Mutating an antibody Fv against a LytTR family regulator

The target is a LytTR family transcriptional regulator from Olivibacter: MAEGRINAFGDTSILTKDGKKLPYNKRLENIMLALDPNSFFRANKQFIIAKRAIEGITIWFDNRLLVSLDTETPESLYVSKNRASEFRQWVAS

The starting Fv (chains H: and L:, each numbered sequentially; target residues go unprefixed): VH: EVQLVESGGGLVQPGGSLRLSCAASGFTFSNFRMTWVRQAPGKGLEWVSYISRSGARIYYADSVKGRFTISRDNSKNTLYLQMNSLRAEDTAVYYCARTFLESFSYGMSVWGQGTLVTVSS VL: DIQMTQSPSSLSASVGDRVTITCQASQDIIKFLNWYQQKPGKAPKLLIYDSTTLHTGVPSRFSGSGSGTDFTFTISSLQPEDIATYYCQQTMVPPRTFGQGTKVEIK

Modelled complex:
Amino acid sequence: MAEGRINAFGDTSILTKDGKKLPYNKRLENIMLALDPNSFFRANKQFIIAKRAIEGITIWFDNRLLVSLDTETPESLYVSKNRASEFRQWVAS
Amino acid sequence: EVQLVESGGGLVQPGGSLRLSCAASGFTFSNFRMTWVRQAPGKGLEWVSYISRSGARIYYADSVKGRFTISRDNSKNTLYLQMNSLRAEDTAVYYCARTFLESFSYGMSVWGQGTLVTVSS
Amino acid sequence: DIQMTQSPSSLSASVGDRVTITCQASQDIIKFLNWYQQKPGKAPKLLIYDSTTLHTGVPSRFSGSGSGTDFTFTISSLQPEDIATYYCQQTMVPPRTFGQGTKVEIK
């Protein structure tokens, strides 16, 4: 599958730009090593997200960032406050 | 030539309904996020509604939420805005706009010429 | 919702003058701010996106700067064809609100 069609890598599935959830069973740290870090970011333990899929960033309680993708995700996507500074630099680059 | 053409504007009474269309040509419509923006006579730009590439994500300005419905038909290269329960303050030129193909910039680089909606007794 | 406040509401300047317009967001929007030019009777035209990046084909006399909540749009040397209303827009989160606009005229 072309990387441009992928919105996020989750623990058990790939989320596509068309809103499909495809079965997937690989470790995220291994996948992140193979991805372009300018295009993808490890948001938390559960998700790697594509920059092009982001449609909203909300400053959340406790200084986390709530990230909305252009398709629905199985759960709310947060960037922890420990990673918020790195994420801000990455999304802005 | 990349082009967006709005249609369906006109005069309508308060409480009435109107459906706007935005016909797209010269590009692969399904790859682009779309936005409606309106401008009341003599006033500034107001962001109205947004729809993602597949139609999976939709947002509205509070001023139109519950009354307007954005939709798209990617097989017909057409964006729609169904406007119900129209009010005088909905009087405006309505523009459709295409955002960048690229990720998070959301720049609206292509605009239609607009269609006028007048809500008046 | 994020409110965008532009200053000034209008200005007059001479050809060749440096023109500065500011835009303030009600909360941190990183750099996700765009600038548009609109001439009477026409659709808006994108000039600058992501605070500082000039859109293709836009003259280099236009520039943008800022991050966080405070943003600036500059025309380094005003030309007669720059008579227009200018709008900022935040794009960090829907609704992707516009500023009120700044009308620029020639003295």

All structures here are computed rather than measured, so read every effect on binding as a prediction.

1. Problem: The variant with H:N31S, H:R53L, H:S54T and H:S103R binds about as well as its parent, the starting design. True or false? Solution: False; predicted binding is far worse. In the parent, H:R53 lies against the like-charged K17 but also forms a salt bridge with D70, which leucine cannot do. The variant has no reliable modelled position, so the blame cannot be divided among its mutations.

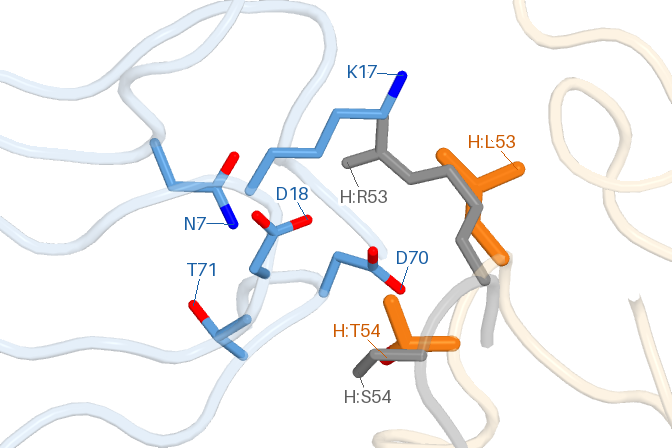
H:R53L and H:S54T near K17 and D70, with old side chains in gray, new ones in orange and target residues in blue. Throughout, dashed lines are the polar contacts of just the one model drawn; the discussion ignores those that don't recur across predictions.

2. Problem: Before H:Y106R goes on the order sheet, does it hurt binding? Solution: No, it is predicted to help, and this variant becomes the parent. The tyrosine rests on E55 and hydrogen-bonds to the I54 backbone, whereas the arginine reaches the S93 backbone. Meanwhile H:R33 gains a bond to the I54 backbone and a salt bridge with E55, so part of the benefit may be indirect.

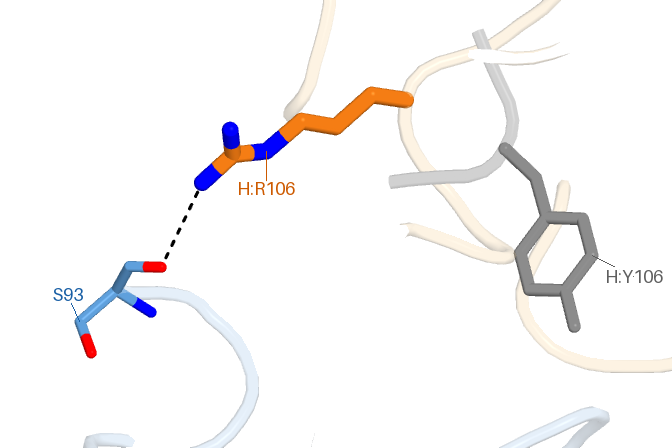
H:Y106R beside S93, with the old binder laid onto the new pose.

3. Problem: Does the L:V93Y variant bind better or worse than the parent? Solution: Worse; predicted binding drops, and the parent stays. Valine only grazes the target strand from G56 to T58. Tyrosine settles against G56, but H:F104 loses its contact with I57, which suggests that the larger ring disturbs more useful packing nearby.

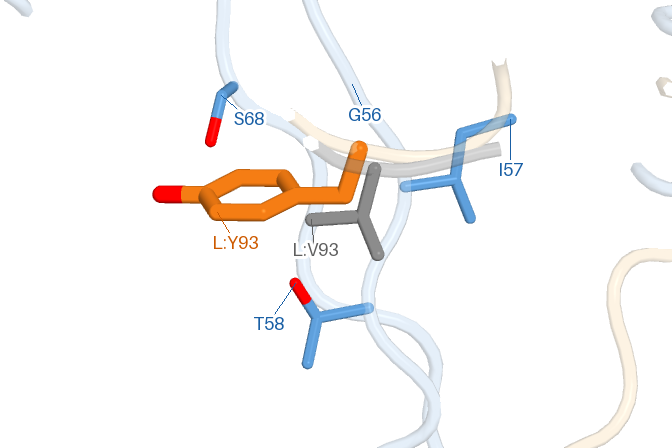
L:V93Y with G56, I57 and T58.

4. Problem: Combining H:R57Q, H:F104H, L:D28N and L:F32Y leaves binding about equal. True or false? Solution: False; the prediction is far worse, with no convincing complex. In the parent, both phenylalanines touch I57 and V91, and L:D28 pairs with R88. More polar rings and a missing charge could each be costly, but neither is tested separately here.

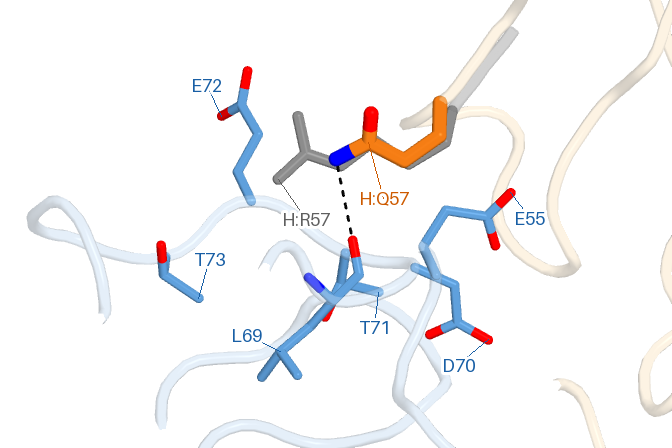
H:R57Q with L69, D70, T71 and E72.

5. Problem: Does it hurt to make H:N31D, H:R57V, H:F104Y and H:R106Y together? Solution: Yes, predicted binding suffers badly. The set undoes the helpful H:R106 and adds a hydroxyl to H:F104, which sits among the nonpolar I54, I57 and V91. Both are plausible causes, though the variant's placement is too uncertain to show new contacts.

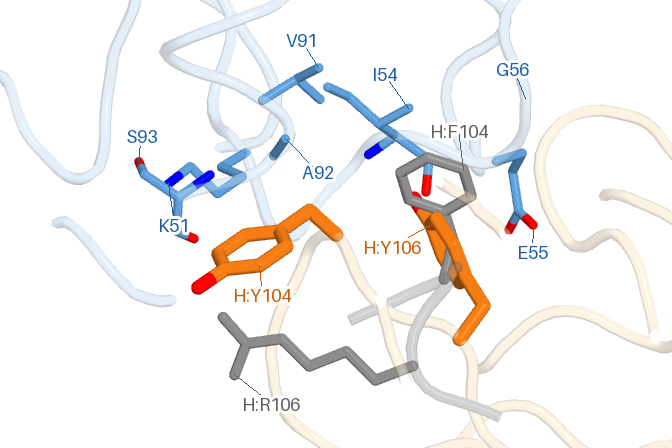
H:F104Y and H:R106Y near I54, V91 and S93, with the variant laid onto the parent's pose.

6. Problem: Is binding better or worse with H:Y50F, H:S52A, H:R57Y and H:E102Q? Solution: Worse, according to the model. H:F50 still touches E55 but lacks the hydroxyl that bonds to it, and H:Q102 gives up a salt bridge with R52. H:Y57 replaces hydrogen bonds to the L69 and T71 backbone with packing, while H:A52 stays against D70. The combined loss of polar contacts probably matters.

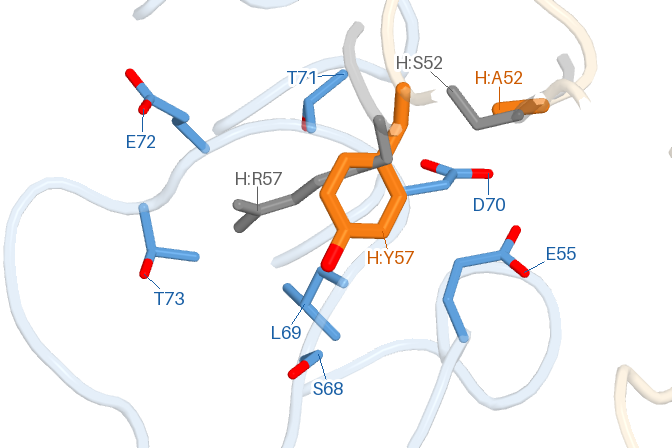
H:R57Y and H:S52A with E55, L69, D70 and T71.

7. Problem: The H:F104Y variant and the parent bind about equally. True or false? Solution: False; the variant is predicted to bind worse. Phenylalanine in this CDR-H3 position covers I54 through I57, plus V91. Tyrosine keeps I54, I57 and V91 but loses E55 and G56. A hydroxyl is costly to bury without a partner, which may explain the poorer fit.

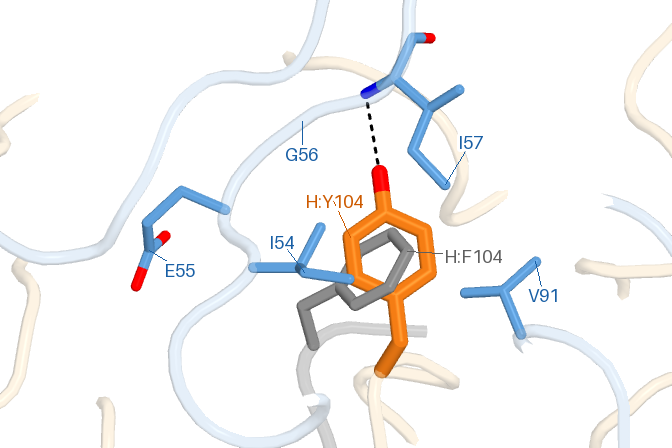
H:F104Y among I54, E55, G56, I57 and V91.

8. Problem: Before we order H:Y50N, H:R106S, L:I30E and L:R96A, does the combination harm binding? Solution: Yes, modelled binding falls sharply, and no dependable pose emerges. The parent holds E55 with both H:Y50 and L:R96, bonds to S93 through H:R106 and rests L:I30 on R88. All four side chains change at once, so no single culprit stands out.

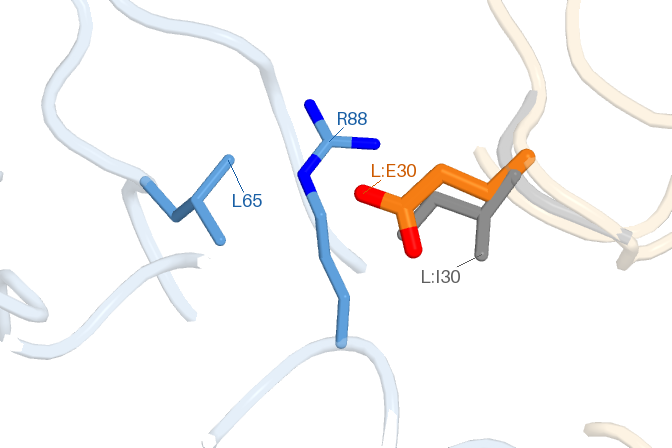
L:I30E near L65 and R88, with the variant laid onto the parent's pose.

9. Problem: Does the variant with H:A56S, H:R57T, H:F104Y and L:H55Q bind the target better or worse than the parent? Solution: Far worse, the prediction says. H:S56 gains a hydrogen bond to the D70 backbone, and H:R106 gains one to I54, but H:T57 loses arginine's backbone bonds to L69 and T71. L:55 makes no lasting contact either way. H:F104Y is unfavorable alone and may account for part of the drop.

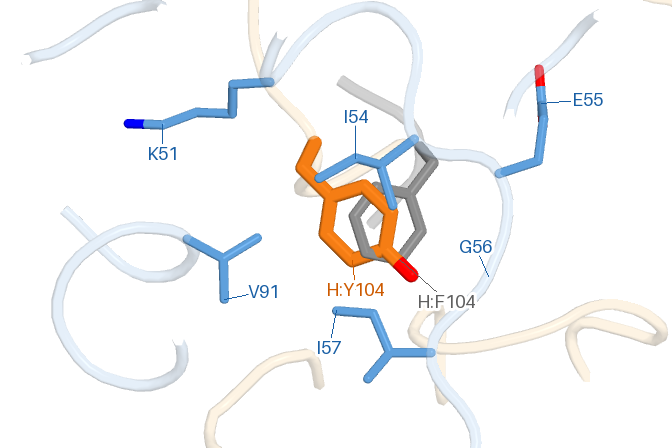
H:F104Y with I54, E55, I57 and V91.

10. Problem: L:I30V leaves binding about where it is. True or false? Solution: False; computed binding is far worse. Isoleucine leans on R88 in a target helix, and valine, one carbon smaller, hardly reaches it. L:D28 also loses I59 and its salt bridge with R88, and H:E102 loses its bridge with R52. The binder seems to shift, with new heavy-chain contacts to K17, R52 and I54 failing to compensate.

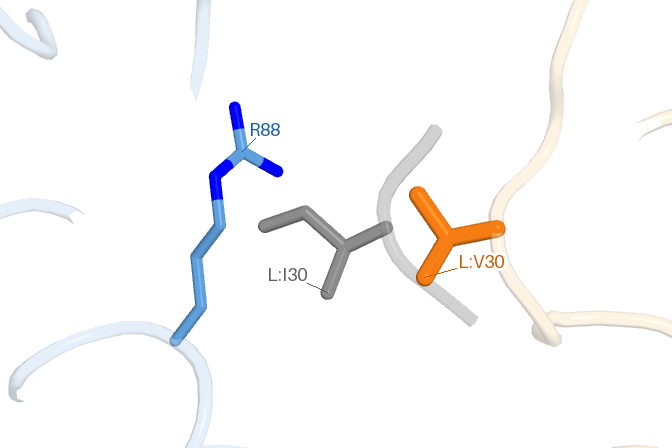
L:I30V beside R88.

11. Problem: Does the pair H:A56G and H:S103E hurt binding? Solution: No, it is essentially neutral in the model, and the parent stays. Glycine gives up alanine's contact with T71, while H:E103 touches K51 without forming a salt bridge. The two effects may be small, or they may cancel.

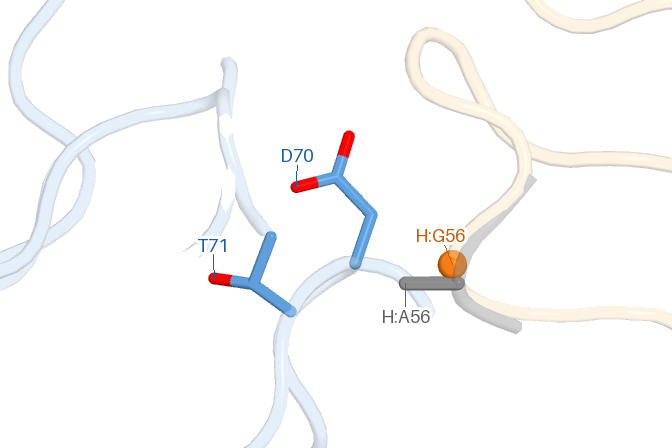
H:A56G beside D70 and T71.

12. Problem: Would a variant with H:S54R, L:M92Y, L:V93Y and L:R96H bind better or worse? Solution: Predicted binding is far worse, with no trustworthy pose. In the parent, L:M92 pairs backbone to backbone with I57, and L:R96 forms a salt bridge with E55. Three new rings in CDR-L3 might upset that arrangement, and H:R54 would add positive charge near K17.

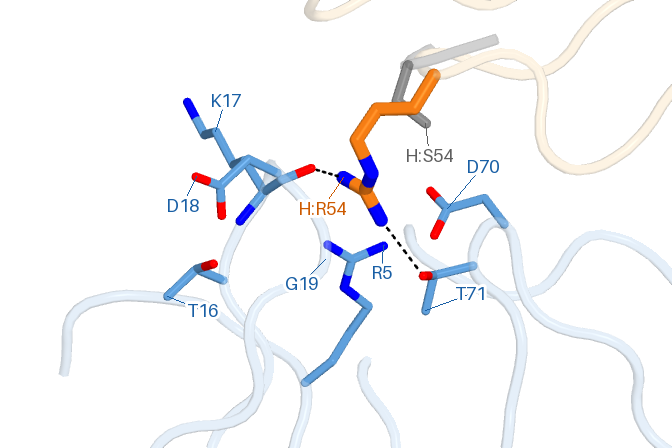
H:S54R with K17, D70 and T71.

13. Problem: The H:R57V variant binds about as well as the parent. True or false? Solution: True, they are predicted to be about equal, and the parent is kept. Arginine hydrogen-bonds to the backbone of L69 and T71, whereas valine simply sits against D70 and T71. Those bonds appear dispensable when a compact nonpolar side chain takes their place.

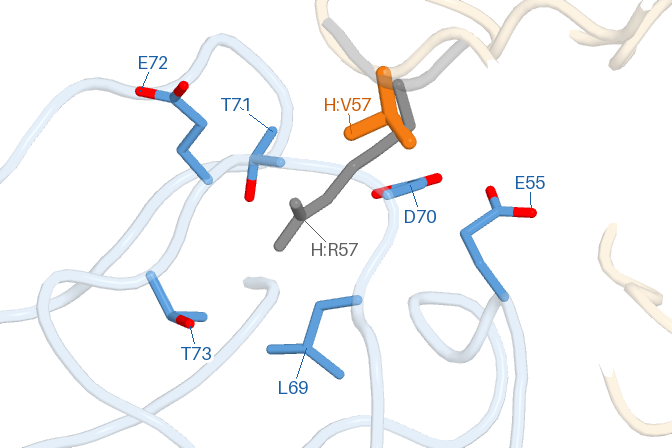
H:R57V with L69, D70 and T71.

14. Problem: Is there any harm in ordering H:R33Q, L:D28Y, L:F32T and L:R96T together? Solution: Yes, expected binding suffers greatly, and the model cannot place the Fv with confidence. The mutations remove side chains that form salt bridges with E55, D70 and R88, along with the ring covering V91 and A92. Both polar and nonpolar anchors are probably lost.

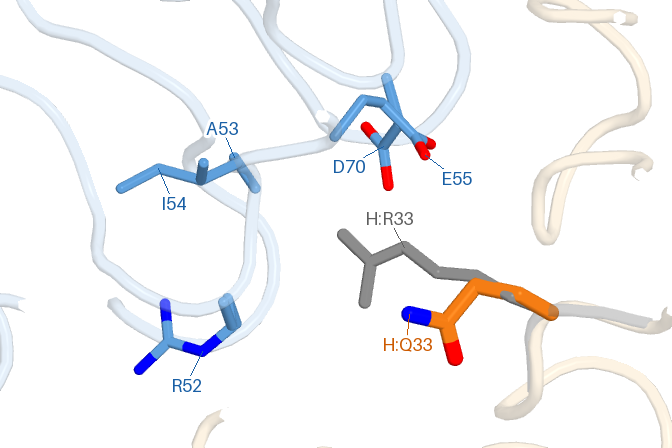
H:R33Q near R52, E55 and D70, with the variant laid onto the parent's pose.

15. Problem: Suppose we are deciding whether to order the H:R33K variant. Does it bind better or worse than the parent? Solution: Far worse; predicted binding drops steeply. Arginine bonds to the R52 and I54 backbone and forms salt bridges with E55 and D70. Lysine keeps only the I54 bond. Charge alone seems insufficient, likely because arginine's broad guanidinium group can serve several partners at once.

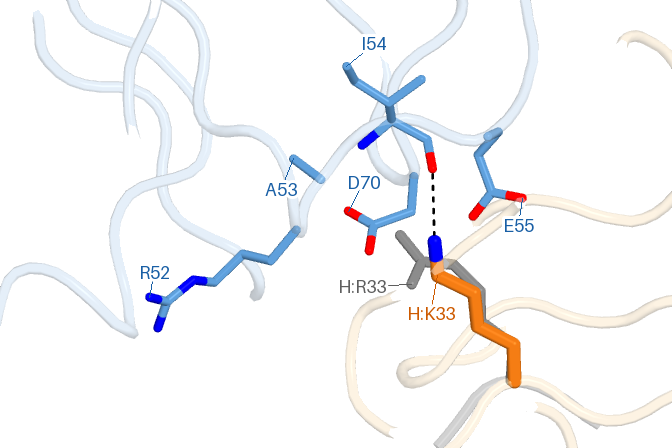
H:R33K with R52, I54, E55 and D70.

16. Problem: The variant with H:R57V, H:S103E, L:M92L and L:V93Y about matches the parent. True or false? Solution: False; it is predicted to bind better and becomes the parent. L:L92 gives up methionine's backbone bond to I57, while L:Y93 takes over the packing on I57 and I59. H:V57 lies against E55 and S68, H:E103 has no stable contact, and H:Y50, H:S52 and H:R53 make new interactions with E55. Since L:V93Y is unfavorable alone, its effect appears to depend on the accompanying mutations.

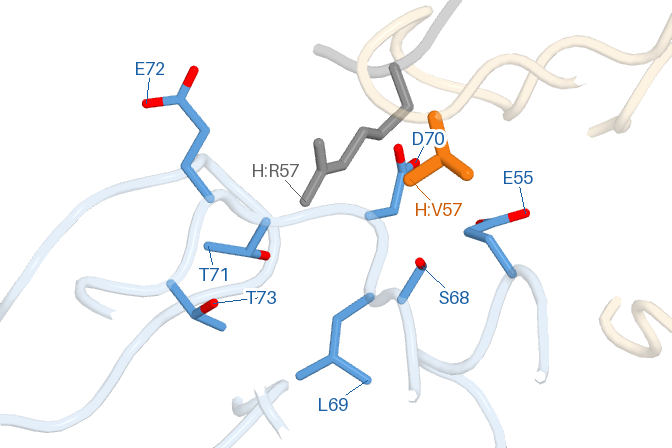
H:R57V with E55, S68 and D70.

17. Problem: Do H:R33V, H:Y59I, L:Y93L and L:R96N hurt binding? Solution: Yes, severely in the prediction, which yields no credible complex. Valine cannot reproduce the salt bridge from H:R33 to E55, a likely cost given the lysine result. The side-chain bonds from H:Y59 to S68 and from L:R96 to the E55 backbone are also at stake, as is the ring on I57 and I59.

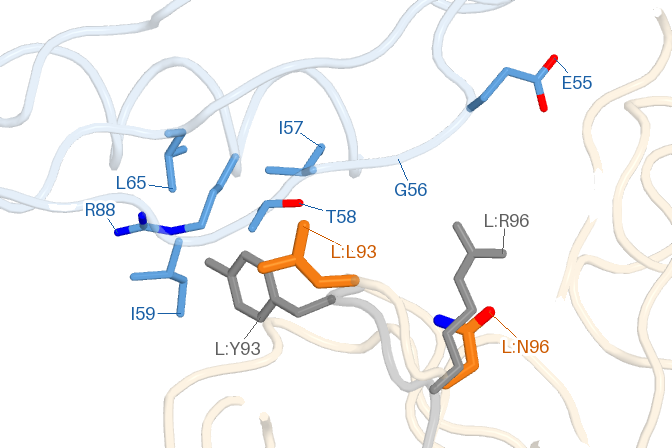
L:Y93L and L:R96N near E55, I57 and I59, with the variant laid onto the parent's pose.

18. Problem: Does the variant with L:P94M and L:R96Y bind better or worse than the parent? Solution: Better; predicted binding improves, and both mutations are kept. Proline only brushes I57, but L:M94 makes a backbone-to-backbone hydrogen bond with it, plausibly using the amide hydrogen that proline lacks. L:Y96 loses arginine's bond to the E55 backbone, while H:R106 gains bonds to the backbone of I54 and E55. The credit belongs to the pair.

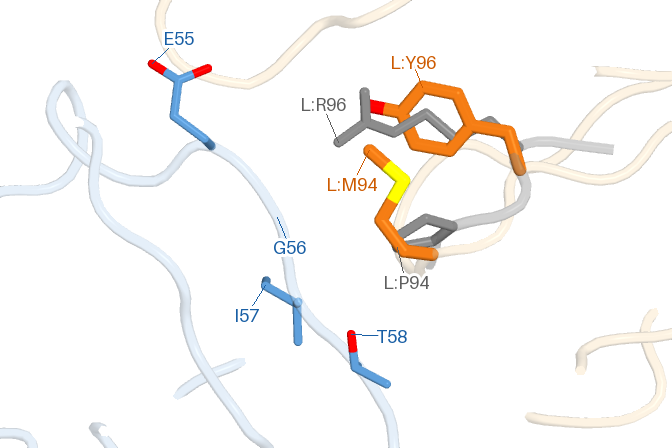
L:P94M and L:R96Y along E55, G56, I57 and T58.

That variant is the best overall, with a confidently modelled interface and far better predicted binding than the start. It carries H:R57V, H:S103E, H:Y106R, L:M92L, L:V93Y, L:P94M and L:R96Y.

The final sequence: VH: EVQLVESGGGLVQPGGSLRLSCAASGFTFSNFRMTWVRQAPGKGLEWVSYISRSGAVIYYADSVKGRFTISRDNSKNTLYLQMNSLRAEDTAVYYCARTFLEEFSRGMSVWGQGTLVTVSS VL: DIQMTQSPSSLSASVGDRVTITCQASQDIIKFLNWYQQKPGKAPKLLIYDSTTLHTGVPSRFSGSGSGTDFTFTISSLQPEDIATYYCQQTLYMPYTFGQGTKVEIK

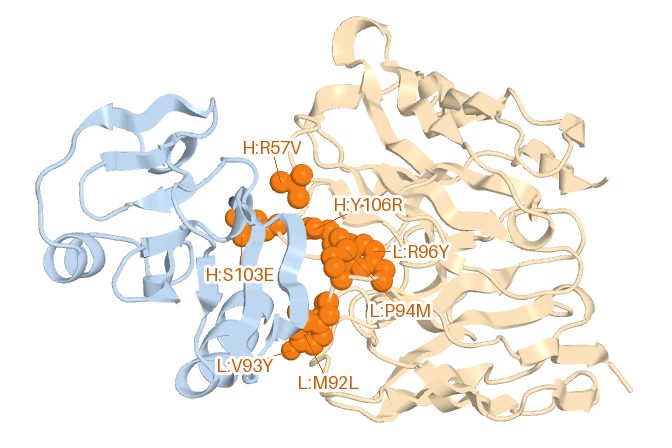
The whole final complex, with the target in pale blue, the binder in pale orange and side chains that differ from the start as orange spheres.

The predictions favor a binder that surrounds E55 with polar partners and hydrogen-bonds to the backbone on either side of it. H:R33 and H:R53 supply salt bridges, H:Y50 adds hydrogen bonds, and H:R106 holds the backbone of I54 and E55. CDR-L3 pairs with the I57 backbone through L:M94, while H:S52 and H:S54 bond to D70 and H:Y59 bonds to S68.

They also favor nonpolar cover for the neighboring strand and helix: phenylalanine at H:104 over I54, I57 and V91, isoleucine at L:30 against R88, and L:F32 on V91 and A92. Tyrosine at L:93 suits I57 and I59, though it is favored only alongside other mutations. Arginine is not essential at H:57 or, in the final setting, at L:96.

The clearest things to avoid look conservative on paper: lysine at H:33, valine at L:30 and tyrosine at H:104 each weaken predicted binding on their own. Removing several salt bridges at once is also strongly disfavored.